Substitutions in a nanobody against cobalt-precorrin 5A hydrolase

The target is cobalt-precorrin 5A hydrolase from Nocardia.

Target sequence: MTTSDGGQQQGTGDTASAPAVGIGIRPGTDAGRIVRAVRAVVGDTTIRCLATLDRRATEPGVLTAAATLGVSVVAFTAEQLAEVDVRHSSDHASAAVGTHSVAEAAALLAGRGELICDRTIVDGIVVAAASAS

Starting nanobody, numbered sequentially along the chain: EVQLVESGGGVVQPGRSLRLSCAASGFSLSDYGMHWVRQAPGKGLEWIGNINPGGSTAYNPSLKSLVTISRDDSTNTLYLQMNSLRAEDTAIYYCARLVATGGGFYKLYWGKGTLVTVSS

All structures and binding effects described here are computational predictions, not measurements.

1. Is changing the binder's histidine 35 to glutamine good or bad for predicted binding? Very bad, so the starting design remains the template, the best design so far on which each step builds. His35, in CDR1, only grazes the target's Leu63, yet with glutamine the nanobody cannot be placed reliably. So light a contact does not explain the loss, though the ring may help shape the binding surface.

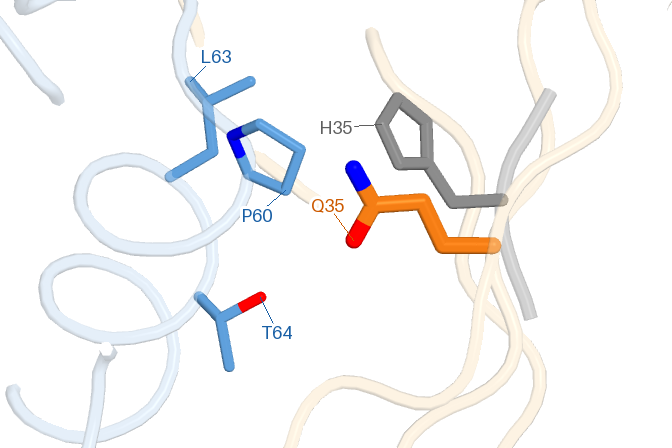
Histidine 35 to glutamine, with the old side chain gray, the new one orange, and the target's Pro60, Leu63 and Thr64 blue. In every panel, a dashed line is a polar contact in that particular model; a bond that most other predictions lack is treated as absent in the text.

2. Is a binder with phenylalanine 105 to tyrosine and tyrosine 106 to phenylalanine predicted to bind more strongly or more weakly? More weakly, and the template stays. In its CDR3, Phe105 rests against the target's Ser72 and Val74, while Tyr106 lies on the target's Thr58 and Ala75 and forms a backbone hydrogen bond with Val73. The pair effectively moves a hydroxyl from one ring to its neighbor and leaves the binding mode uncertain. This step alone cannot assign the loss to either substitution.

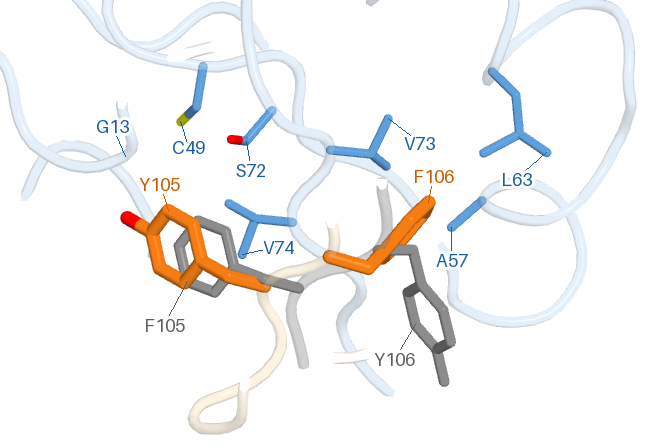
Phenylalanine 105 to tyrosine and tyrosine 106 to phenylalanine, with target residues including Ser72, Val73 and Val74.

3. Would alanine 100 to glutamate and threonine 101 to leucine be worth keeping in the binder? Yes, predicted binding improves, and both enter the template. Neither original CDR3 residue touches the target consistently. Glu100 still does not, while Leu101 brushes the target's Ser72. The nanobody also shifts, and its Trp110 loses contact with the target's Gly7. The gain may come from this repositioning, but neither substitution can be credited alone.

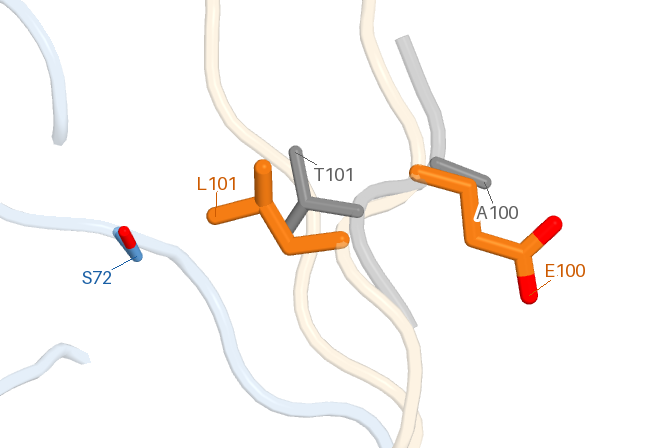
Alanine 100 to glutamate and threonine 101 to leucine, with the target's Ser72.

4. What happens to predicted binding if we change the binder's tyrosine 106 to tryptophan? It gets much weaker, so tyrosine stays. Tyr106 fits against the target's Thr58 and Ala75 while its backbone pairs with Val73, whereas the variant has no dependable placement. The larger double ring may be hard to accommodate while the backbones remain within hydrogen-bonding distance.

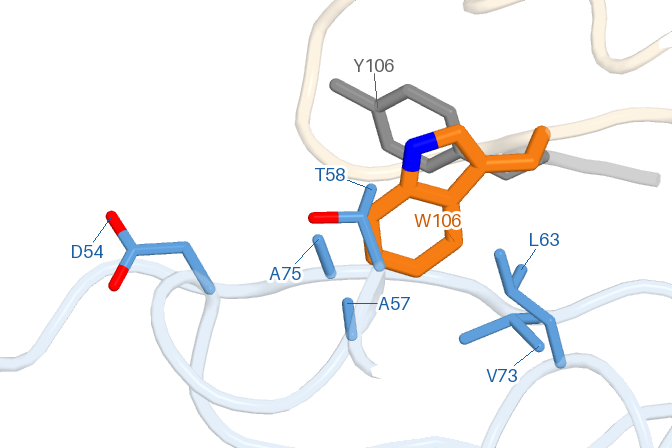
Tyrosine 106 to tryptophan, overlaid on the template's pose, with target residues including Thr58, Val73 and Ala75.

5. Is the binder substitution leucine 98 to valine good or bad for modelled binding? Good, and Val98 is carried forward. At this CDR3 position, both side chains press against Leu63 on a target helix. Valine keeps the contact hydrophobic, but it is shorter and branches closer to the backbone. It may fit more comfortably or steady the loop, although the unchanged contact leaves the reason open.

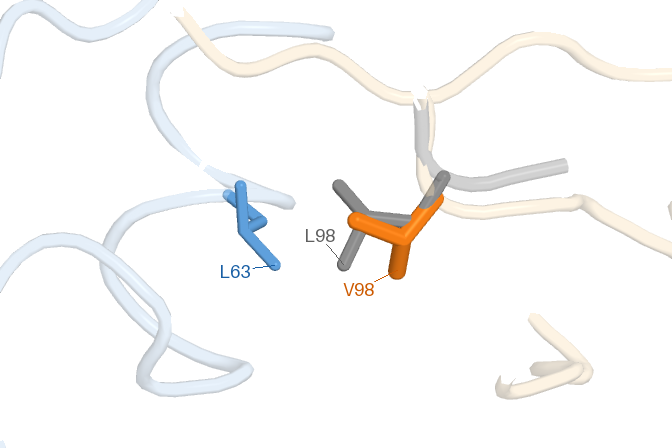
Leucine 98 to valine, beside the target's Leu63.

6. Is changing the binder's valine 98 to aspartate predicted to strengthen or weaken binding? To weaken it greatly, and the template keeps valine. Val98 meets the target's Leu63, but with aspartate no convincing complex emerges. A carboxylate is costly to remove from water, and a leucine side chain offers nothing in compensation. That probably explains why leucine and valine both suit this position better.

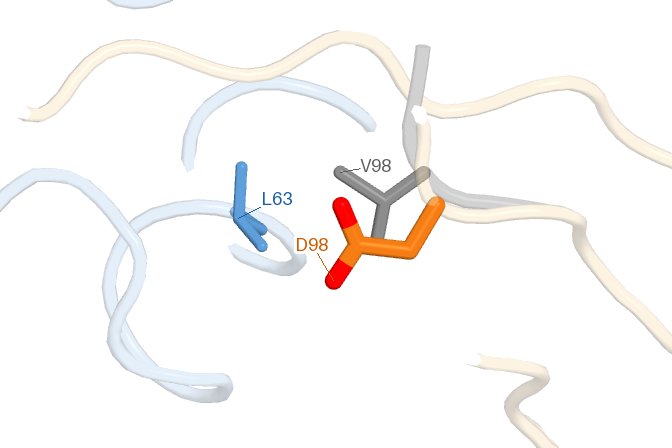
Valine 98 to aspartate, overlaid on the template's pose beside the target's Leu63.

7. Would the binder's tyrosine 106 to phenylalanine be worth adopting on its own? No, predicted binding declines sharply, and the template is unchanged. Only the hydroxyl is removed, yet the arrangement against the target's Thr58, Val73 and Ala75 is no longer reliably predicted. The contacts do not explain this, since the hydrogen bond to Val73 uses the backbone, which phenylalanine shares.

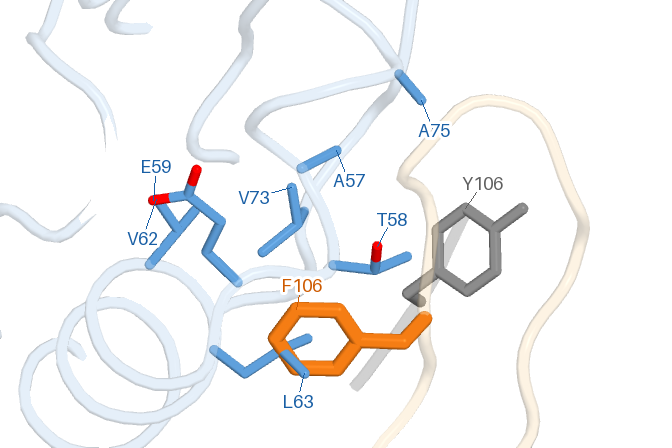
Tyrosine 106 to phenylalanine, overlaid on the template's pose, with target residues including Thr58, Glu59, Val73 and Ala75.

8. What happens to computed binding if we change the binder's leucine 108 to asparagine? It becomes far weaker, so leucine remains. Leu108 in CDR3 joins Val98 in covering the target's Leu63, and with asparagine the nanobody's position becomes uncertain. Asparagine is roughly similar in size but ends in a polar amide, which suggests that this contact needs a nonpolar surface.

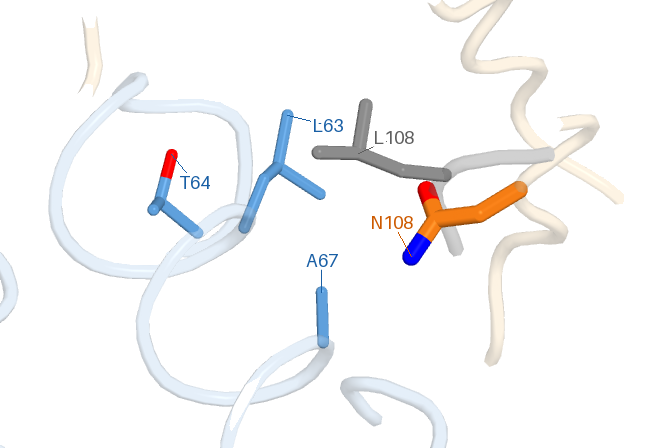
Leucine 108 to asparagine, overlaid on the template's pose near the target's Leu63, Thr64 and Ala67.

9. Is changing the binder's tyrosine 106 to leucine good or bad for predicted binding? Neither, and the template retains tyrosine. Leu106 preserves the backbone hydrogen bond to the target's Val73 but leans on Ala57 instead of Thr58 and Ala75. The binder's Phe105 also regains contact with the target's Ser72. This alternative packing may offset what is lost, so neither a ring nor a hydroxyl appears strictly necessary here.

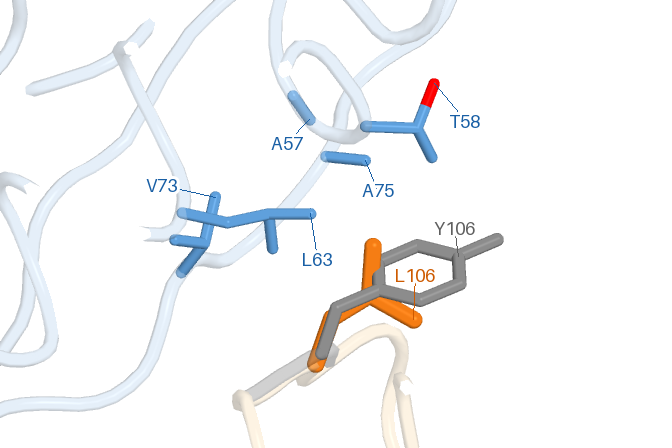
Tyrosine 106 to leucine, with target residues including Ala57, Thr58, Val73 and Ala75.

10. Is the binder substitution phenylalanine 105 to isoleucine expected to strengthen or weaken binding? To strengthen it, and Ile105 joins the template. Both residues sit against Val74 on a target strand, while the binder's flanking Gly104 and Tyr106 hydrogen-bond to that strand's backbone. Isoleucine branches at its beta carbon and favors an extended backbone, so it may support this pairing while preserving the hydrophobic contact.

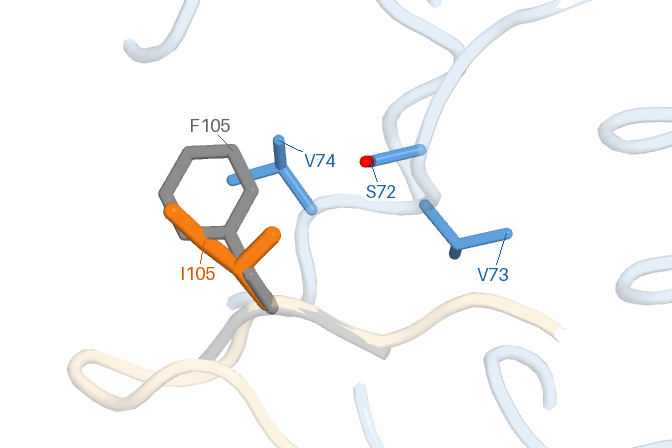
Phenylalanine 105 to isoleucine, with the target's Ser72, Val73 and Val74.

11. If the binder took on asparagine 50 to proline and glycine 104 to glutamate, would they be worth keeping? No, predicted binding falls steeply, and both are dropped. Asn50 in CDR2 skims the target's Pro60, and Gly104 in CDR3 forms a backbone hydrogen bond with the target's Ala75. The variant has no trustworthy bound arrangement. Proline could distort the nanobody's backbone, or glutamate could crowd the strand pairing, but their effects cannot be separated here.

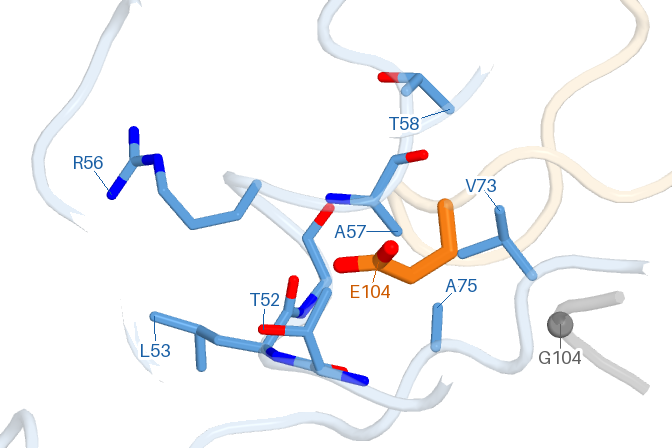
Glycine 104 to glutamate, overlaid on the template's pose, with target residues including Asp54, Ala57 and Ala75.

12. What happens to predicted binding if we change the binder's asparagine 50 to isoleucine? Very little, and asparagine stays. Its light touch on the target's Pro60 disappears, and Ile50 finds no lasting partner. Elsewhere, the binder's Leu108 gains a backbone hydrogen bond to the target's Gln8, while the binder's Val98 loses its contact with Leu63 on the target helix. These changes may roughly cancel.

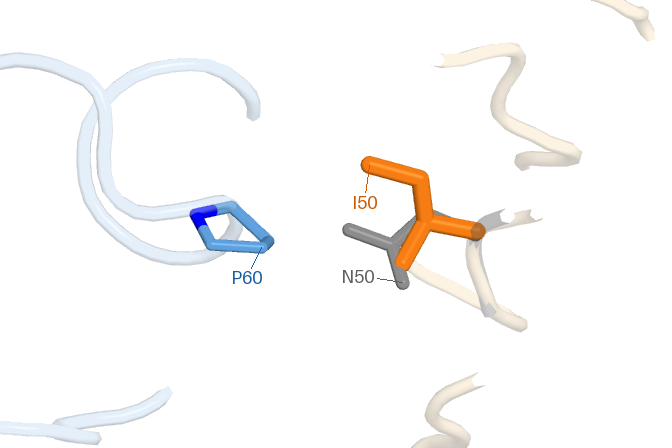
Asparagine 50 to isoleucine, near the target's Pro60.

13. Is the binder substitution leucine 29 to valine good or bad for modelled binding? Neither, so the template keeps leucine. This CDR1 position makes no persistent contact with the target in either form. Shortening a hydrophobic side chain away from the interface probably leaves the binding surface much as it is.

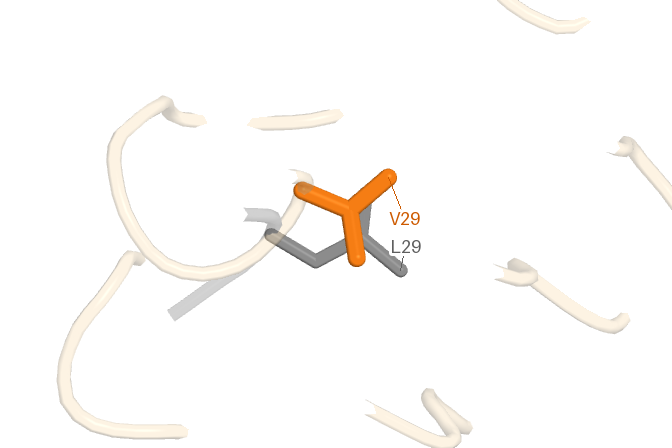
Leucine 29 to valine, with no target residue close enough to draw.

14. Are the binder's valine 99 to leucine and lysine 107 to threonine together predicted to strengthen or weaken binding? Neither; it stays about the same, and the pair is not adopted. Both lie in CDR3, where position 99 has no regular target contact before or after. Lys107 lightly touches the target's Gln9 and Ser72, and Thr107 just reaches Val71 and Ser72. Exchanging such marginal contacts seems to matter little.

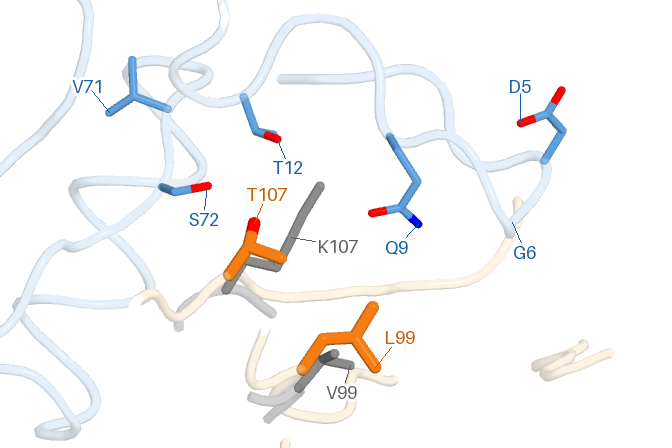
Valine 99 to leucine and lysine 107 to threonine, with target residues including Gln9, Val71 and Ser72.

15. Would leucine 108 to proline be worth keeping in the binder? No, computed binding declines severely, and leucine is retained. Leu108 lies against the target's Leu63, whereas the proline variant cannot be positioned with confidence. Although nonpolar, proline has a short reach, restricts the backbone and lacks an amide hydrogen. Together with the asparagine result, this suggests that both shape and hydrophobicity matter here.

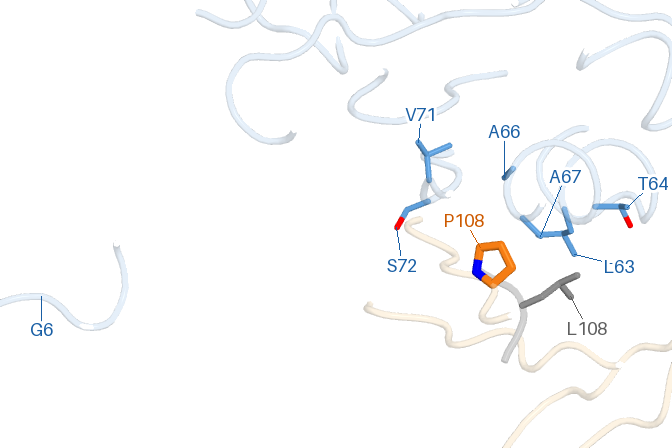
Leucine 108 to proline, with target residues including Leu63, Thr64 and Ala67.

16. What happens to predicted binding if we change the binder's tyrosine 106 to lysine? It weakens greatly, and the template stands. Tyrosine's contacts with the target's Thr58, Val73 and Ala75 give way to an uncertain binding mode. Lysine may put a charge where it is poorly solvated. Charge cannot be the whole story at this position, however, because phenylalanine and tryptophan also fare badly while leucine is tolerated.

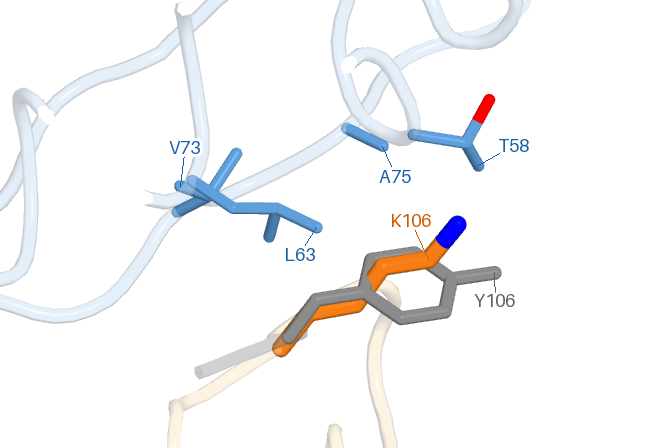
Tyrosine 106 to lysine, with the target's Thr58, Leu63, Val73 and Ala75.

The best design of the series carries leucine 98 to valine, alanine 100 to glutamate, threonine 101 to leucine and phenylalanine 105 to isoleucine. Its interface is confidently modelled, and its predicted binding is far better than that of the start.

Final sequence: EVQLVESGGGVVQPGRSLRLSCAASGFSLSDYGMHWVRQAPGKGLEWIGNINPGGSTAYNPSLKSLVTISRDDSTNTLYLQMNSLRAEDTAIYYCARVVELGGGIYKLYWGKGTLVTVSS

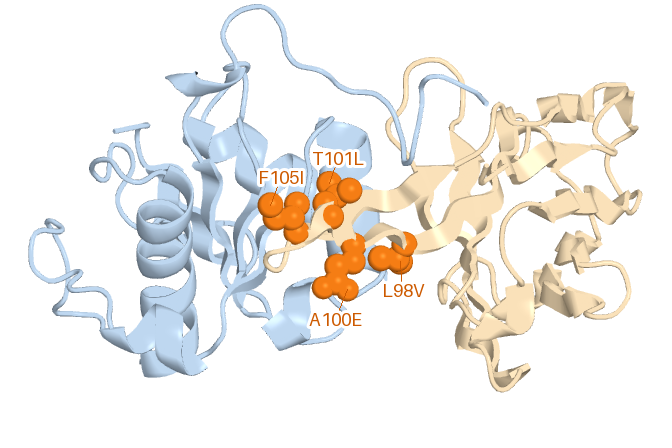
The whole final complex, with the target pale blue, the binder pale orange and the side chains that differ from the start as orange spheres.

The predictions favor a binder that covers the target's helical surface around Leu63 and pairs with its strand from Val73 to Ala75. On the helix, the binder's Val98 and Leu108 supply nonpolar packing against Leu63, with valine preferred over leucine at 98. The binder's His35 meets the target's Pro60 in the final model and is best retained. Framework residues, not varied here, extend the interface: Trp47 rests on the target's Pro60 and Thr64, Leu45 on its Ala67 with a backbone hydrogen bond to Thr68, and Trp110 on its Gly7 and Gln8.

Along the strand, the favored binder has glycine at 104, isoleucine at 105 and tyrosine at 106, where leucine does about as well. Its Glu100 and Leu101 are favored as a pair, while the substitutions tried at 29, 99 and 107 make little difference. The predictions argue against glutamine at 35, aspartate at 98, asparagine or proline at 108, proline at 50 combined with glutamate at 104, and phenylalanine, tryptophan or lysine at 106.